# Fitting a minibinder to a DsrE/DsrF-like protein

Our target was a DsrE/DsrF-like family protein from Campylobacterota: MKRVLLSMAVAGALVLPLSAQEVKGLNVLITSGDTQTQMMGMVLSTSALKDHSKVVNITLCGPAGNLALKEFESGSVKRGDGQSVNPKSALQGLMKAGASVQVCPLFLPTAGKDASALVEGVSVAKPPMVAKGLVDPAFQNISF

Our starting design was this 64-residue minibinder: SLEGLSPEEQKEMRVRLYQLQNQMKMAKEGGGSPEEFRKQIAPAVKENDIDEEEIMEQFRKYIQ

Computed backbone of the complex, before any changes:
Amino acid sequence: MKRVLLSMAVAGALVLPLSAQEVKGLNVLITSGDTQTQMMGMVLSTSALKDHSKVVNITLCGPAGNLALKEFESGSVKRGDGQSVNPKSALQGLMKAGASVQVCPLFLPTAGKDASALVEGVSVAKPPMVAKGLVDPAFQNISF
Amino acid sequence: SLEGLSPEEQKEMRVRLYQLQNQMKMAKEGGGSPEEFRKQIAPAVKENDIDEEEIMEQFRKYIQ
Repeated sequence: MKRVLLSMAVAGALVLPLSAQEVKGLNVLITSGDTQTQMMGMVLSTSALKDHSKVVNITLCGPAGNLALKEFESGSVKRGDGQSVNPKSALQGLMKAGASVQVCPLFLPTAGKDASALVEGVSVAKPPMVAKGLVDPAFQNISF
Repeated sequence: SLEGLSPEEQKEMRVRLYQLQNQMKMAKEGGGSPEEFRKQIAPAVKENDIDEEEIMEQFRKYIQ
């Protein structure tokens, strides 16, 4: 029942003149290789999506592109309650929640890898699309 | 179509719809193939038990 309802609602929304203007979103660029910095980007992205009902688009560039690799083991940080969390697990949780995740187009060639090395759900960003998203007034941009 | 859901469930459903619309728009405008789109949405489809083939059918119509 929920499955059918969601699918029908998505189809109906595609034929309506709904736009990103009704739901403001967040474009998140993560470039840092620092684990704490990466994790904070993930925490804020998660809160934007779950607590504030915003569309979230994540682009990973430079050292942060490693988070998109199947075989990369990210660092971890401890929370105030002593629980260990890490940015790669948080990124995968964001993808499961529907956030879009892209890696910058220079990352794979620079790393000597191809798209088969990417975690499922990650796409390669295209420069015209990234630029279009950055100037879209329905979105706010933040970098880490 | 959102009847019978709590206000919180309705909010989550609307966010998921807008996120899927955003992903379809990005894929079309980037010249992405249906297969690239399927890969992009796969984690959310699997996690949320979404009818993947219905979404793929709508995407194919959208990019025509």

Every structure and binding outcome here came from computation, and none was measured.

Picture the site. The binder's first helix lay across target Val55, Asn57, Gly98 and Ser100, and reached toward target Lys126 and Lys132. Its second helix met target Met95, Lys96 and the loop holding Glu120 and Gly121. Each variant carried edits to the binder and was compared with the parent, meaning the best design up to that point.

## 1. Position 13

Methionine 13 to valine was predicted to be harmless. Both side chains rested against target Leu6 from the first helix, although the pose shifted with valine. With nothing gained, the parent stayed.

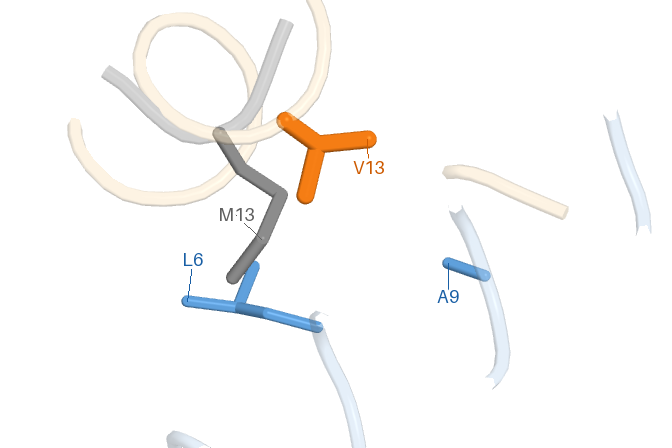
Methionine 13 to valine is shown near target Leu6 and Ala9, with the old side chain gray, the new one orange and target residues blue. Throughout, dashed lines are the polar contacts of just the one model drawn; the text follows the consensus of the predictions, so the two can differ.

## 2. Position 43

Proline 43 to serine made a far poorer predicted binder and was dropped. From the second helix, proline had nestled against target Met95, Lys96, Glu120 and Gly121. The variant could not be placed reliably, perhaps because a small polar side chain could not replace that nonpolar ring.

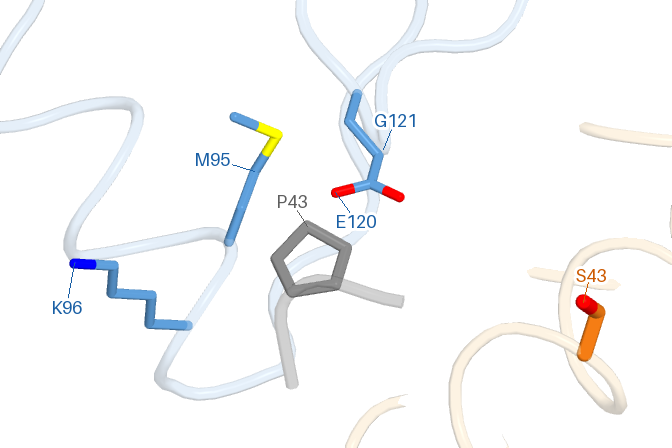
Proline 43 to serine is laid onto the parent's pose, beside target Met95, Lys96, Glu120 and Gly121.

## 3. Positions 18 and 47

Tyrosine 18 to arginine, together with glutamate 47 to glutamine, left predicted binding about the same. Tyrosine's contact with target Val23 gave way to arginine's contact with Val55 and a hydrogen bond to the Ser53 backbone. Glutamine leaned on target Lys96 as glutamate had. Neither edit was kept.

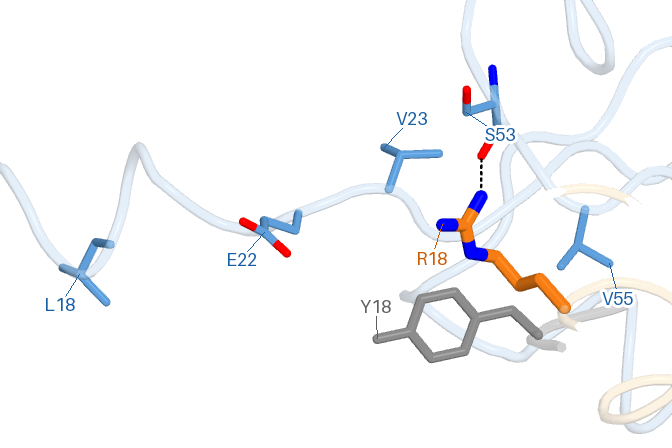
Tyrosine 18 to arginine appears with target Val23, Ser53 and Val55.

## 4. Position 23

For glutamine 23 to arginine, the predicted effect was neutral. Arginine preserved the hydrogen bond to the backbone of target Gly98, added one to that of Ala99 and touched Ser100. More contacts did not mean a better design, and glutamine remained.

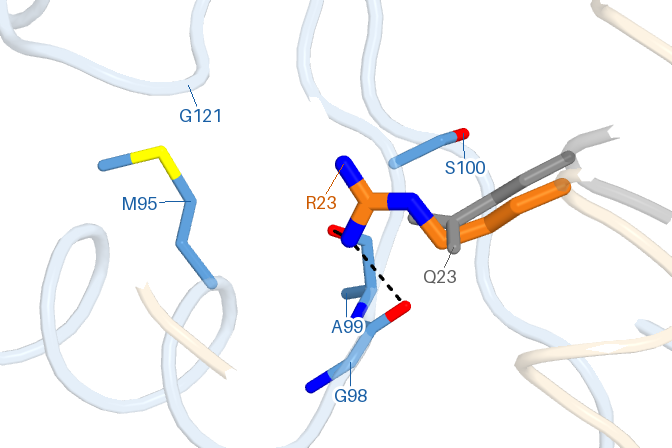
Glutamine 23 to arginine is shown with target Gly98, Ala99 and Ser100.

## 5. Position 13

Methionine 13 to leucine hardly altered predicted binding and was not retained. Like methionine and valine, leucine lay against target Leu6, suggesting that this contact accepted several hydrophobic shapes.

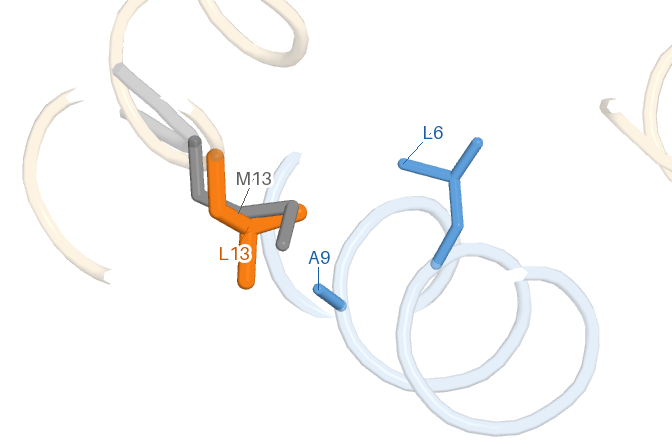
Methionine 13 to leucine appears near target Leu6 and Ala9.

## 6. Positions 47 and 49

Glutamate 47 to lysine, paired with aspartate 49 to phenylalanine, was predicted to diminish binding. Glutamate had rested on target Lys96, while the aspartate, in a loop, had no regular partner. No dependable pose emerged. Repulsion between lysines was one possible cause, but the edits were not separated, and both were discarded.

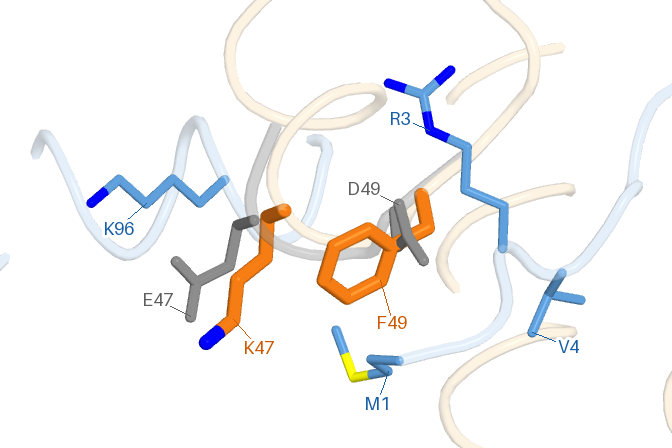
Glutamate 47 to lysine and aspartate 49 to phenylalanine are shown with target Met1, Arg3, Val4 and Lys96.

## 7. Position 44

Alanine 44 to tyrosine gave neither a better nor a poorer predicted binder. From the second helix, alanine had only grazed target Met95, Lys96 and Gly98. The larger ring settled against target Ala97 and Gly98 without evident benefit, so the parent stood.

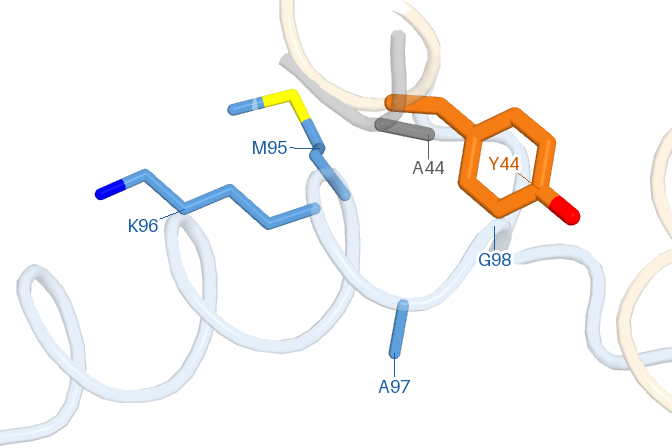
Alanine 44 to tyrosine appears beside target Met95, Lys96, Ala97 and Gly98.

## 8. Positions 49 and 51

Aspartate 49 to alanine and aspartate 51 to leucine were together predicted to be harmless. Neither loop position engaged the target consistently, before or after, yet the pose moved. Binder Arg16, Tyr18 and Gln23 gained contacts with target Ala97, Val55 and Ser100, respectively, while binder Asn22 and Asn48 lost their hydrogen bonds. Gains and losses may have cancelled, and the pair was left behind.

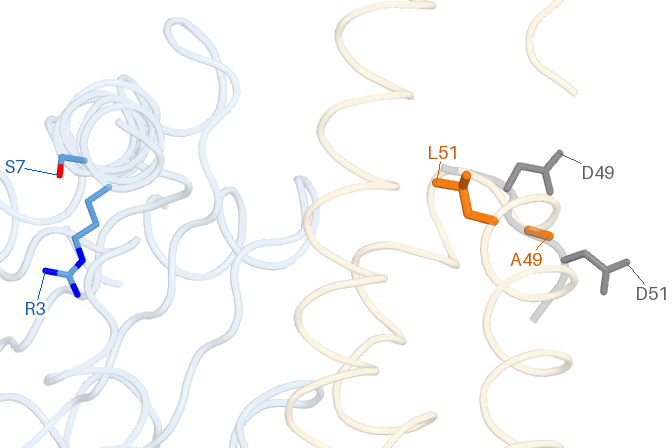
Aspartate 49 to alanine and aspartate 51 to leucine are shown with target Arg3 and Ser7.

## 9. Position 54

Glutamate 54 to alanine had no clear predicted effect and was not kept. This third-helix position lay at the margin: glutamate had no lasting contact, and alanine merely brushed target Ser7.

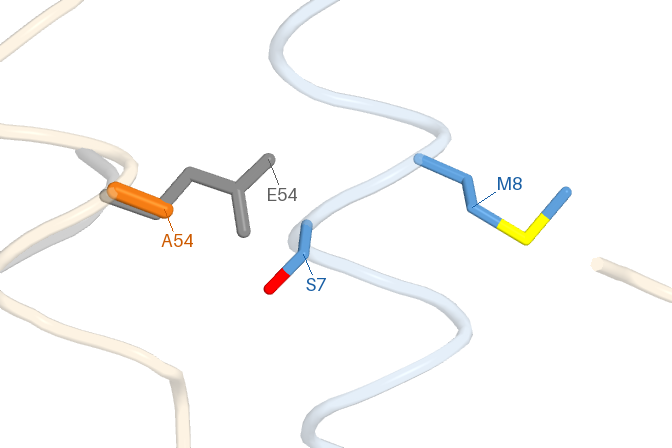
Glutamate 54 to alanine appears with target Ser7 and Met8.

## 10. Positions 36 and 44

With glutamate 36 to methionine and alanine 44 to glutamate, the predicted effect was negative. Binder Glu36 had lacked a steady partner, whereas Ala44 had skimmed target Met95, Lys96 and Gly98. A charge may have been awkward there, but the pose was uncertain and either edit could have been responsible. Both were dropped.

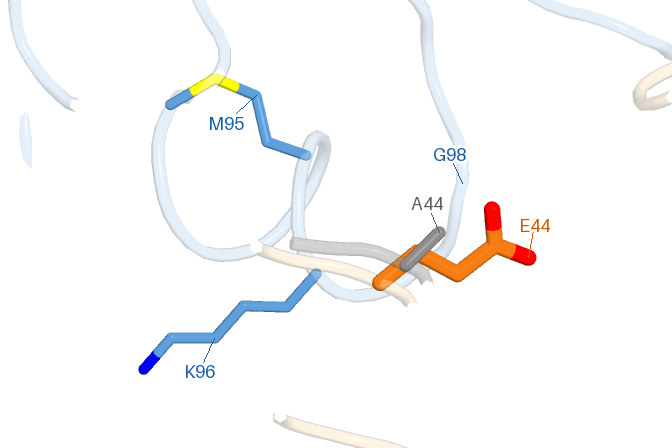
Alanine 44 to glutamate is shown with target Met95, Lys96 and Gly98.

## 11. Position 32

Glycine 32 to aspartate made a far better predicted binder. In the loop after the first helix, glycine had scarcely reached target Lys126. Aspartate offered that lysine a negative charge and formed a salt bridge, the likely source of the gain. Binder Gln23 also picked up a contact with target Ser100. This variant became the parent.

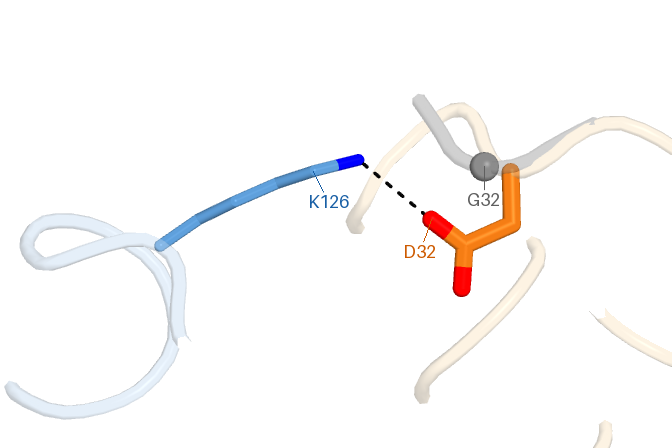
Glycine 32 to aspartate appears beside target Lys126.

## 12. Position 40

Glutamine 40 to serine was predicted to be harmless. The shorter side chain gave up packing against target Ser123 and only grazed Gly121, while binder Lys25 came near the similarly charged target Lys24. Glutamine's contact seemed dispensable, but serine offered no advantage and was not adopted.

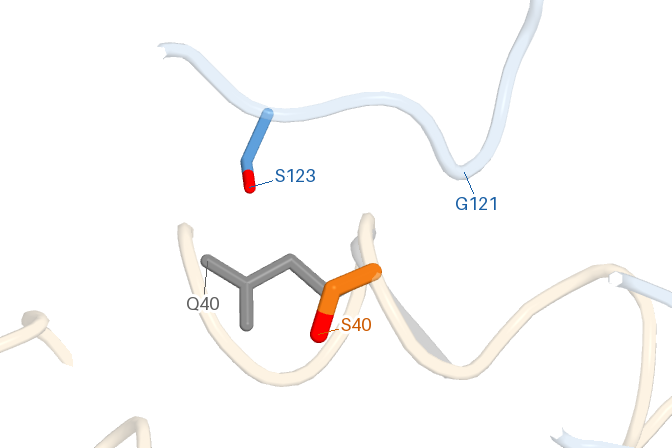
Glutamine 40 to serine is shown with target Gly121 and Ser123.

## 13. Position 19

Glutamine 19 to phenylalanine was predicted to be harmful. In the parent, this first-helix glutamine touched target Leu49, Val55 and Gly98 and hydrogen-bonded to the backbone of Lys54 and Val56. Phenylalanine lay against target Gly98 and Ala99, but its ring could not supply those bonds, which probably mattered. The pose also shifted, costing binder Gln23 its bond to target Gly98 and binder Met26 its contact with target Ser100. The edit was rejected.

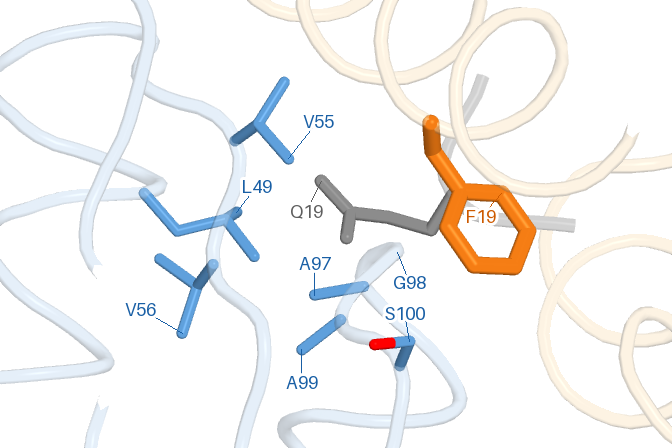
Glutamine 19 to phenylalanine appears among target Leu49, Val55, Val56, Gly98 and Ala99.

## 14. Position 16

Arginine 16 to valine was predicted to boost binding. Both residues met target Ala97 from the first helix, so the contacts alone did not explain the gain. A compact hydrophobic group may have suited alanine's methyl better than a long, charged chain. Val16 joined Asp32 in the new parent.

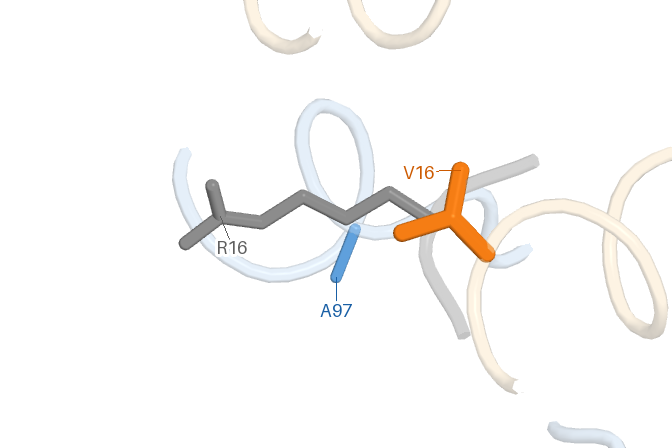
Arginine 16 to valine is shown beside target Ala97.

## 15. Position 44

Alanine 44 to tyrosine, now made in this parent, was predicted to diminish binding sharply. Tyrosine again replaced alanine's light contacts with packing on target Ala97 and Gly98, but this time the pose moved. Binder Val16, Tyr18 and Gln19 lost contact with target Ala97, Val55 and Leu49, respectively. Meanwhile binder Leu5 met target Leu5, and binder Met13 met target Leu6 and Ala9. Room for the ring apparently depended on the rest of the binder, and alanine stayed.

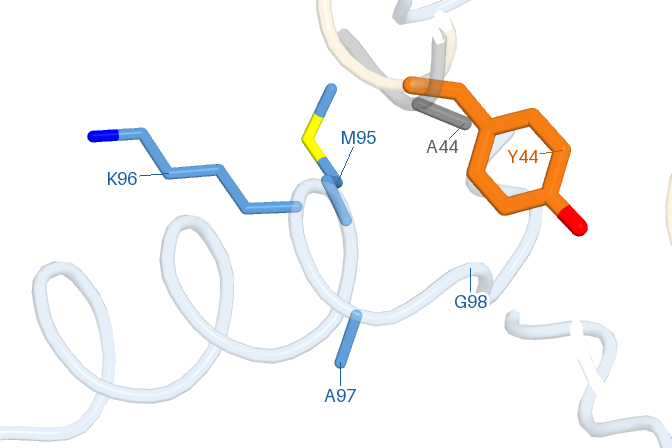
Alanine 44 to tyrosine appears near target Met95, Lys96, Ala97 and Gly98, with the parent laid onto the new pose.

## 16. Position 46

Lysine 46 to glutamate left predicted binding essentially unchanged. Notice that a salt bridge with target Glu120 became a close pairing of negative charges. The contacts did not explain this tolerance, though water may have screened the charges. Lysine was retained.

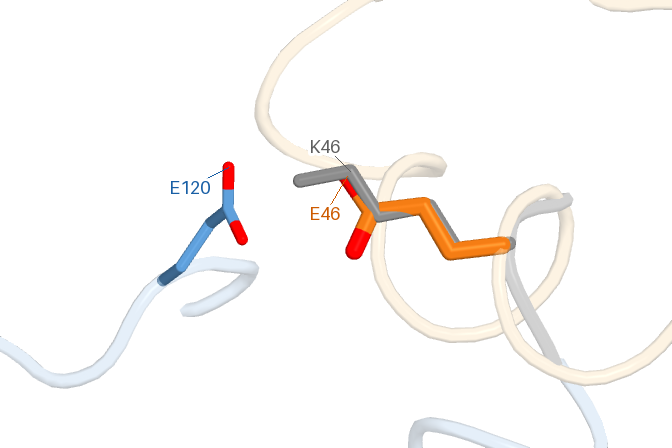
Lysine 46 to glutamate is shown beside target Glu120.

## 17. Position 62

The predicted effect of tyrosine 62 to phenylalanine was neutral. Neither ring made sustained contact with the target from the third helix, so the hydroxyl presumably added little. The parent was unchanged.

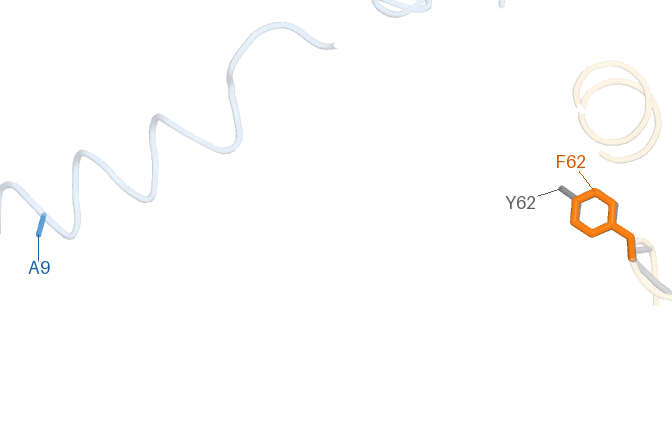
Tyrosine 62 to phenylalanine appears with target Ala9.

## 18. Positions 19 and 29

Glutamine 19 to asparagine, combined with glutamate 29 to aspartate, was predicted to be helpful. Each first-helix side chain became one carbon shorter. Binder Asn19 kept the backbone bonds to target Lys54 and Val56 and the contact with Gly98, while exchanging Leu49 for Val55. Binder Asp29 kept the salt bridge to target Lys132 but let go of Met129.

Elsewhere, binder Gln23 gained a bond to the backbone of target Ala99, binder Ala44 settled on target Lys96, and binder Lys25 approached the like charge of target Lys132. Shorter side chains may have allowed a closer fit, though neither edit could be credited alone. Both were carried forward.

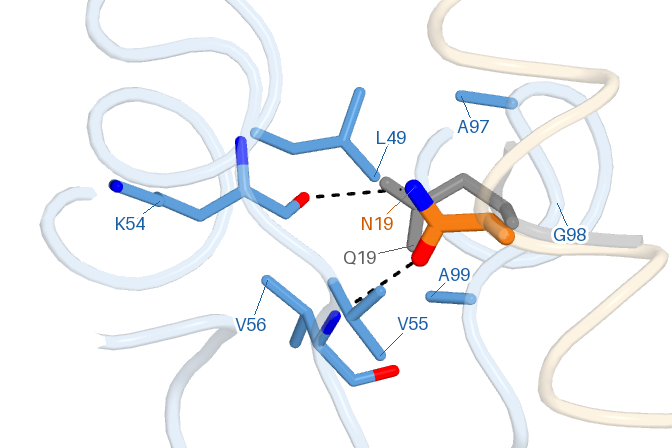
Glutamine 19 to asparagine is shown among target Leu49, Lys54, Val55, Val56 and Gly98.

## What the predictions favored

The best design, a far better predicted binder than the start, carried Val16, Asn19, Asp29 and Asp32: SLEGLSPEEQKEMRVVLYNLQNQMKMAKDGGDSPEEFRKQIAPAVKENDIDEEEIMEQFRKYIQ

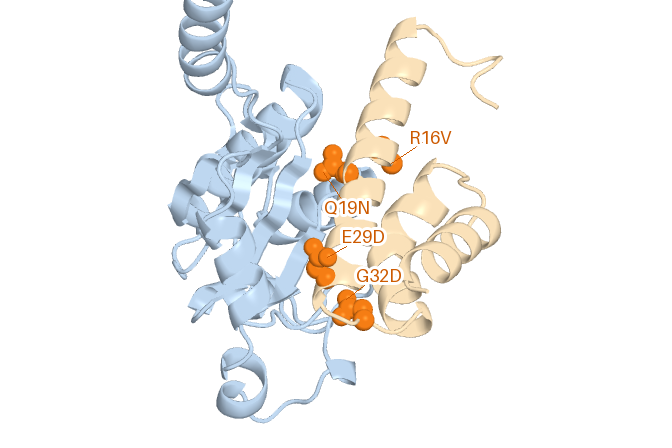
The final complex is shown with the target pale blue, the binder pale orange and side chains that differ from the start as orange spheres.

So what did this target want? The predictions favored acidic side chains facing target Lys126 and Lys132, most clearly aspartate at binder position 32, with another acid at 29. Along the first helix they favored a compact hydrophobic residue at 16 and an amide at 19 that could bond to the target's backbone. Binder Asn22, Gln23 and Met26 completed that face against target Asn57 and Gly98 through Ser100.

On the second helix, the predictions favored proline at 43 and a small alanine at 44, while the charge at 46 mattered little. The choices to avoid were serine at 43, phenylalanine at 19 and tyrosine at 44, which was tolerated in only one of two parents. Lysine at 47 with phenylalanine at 49, and methionine at 36 with glutamate at 44, were disfavored as pairs.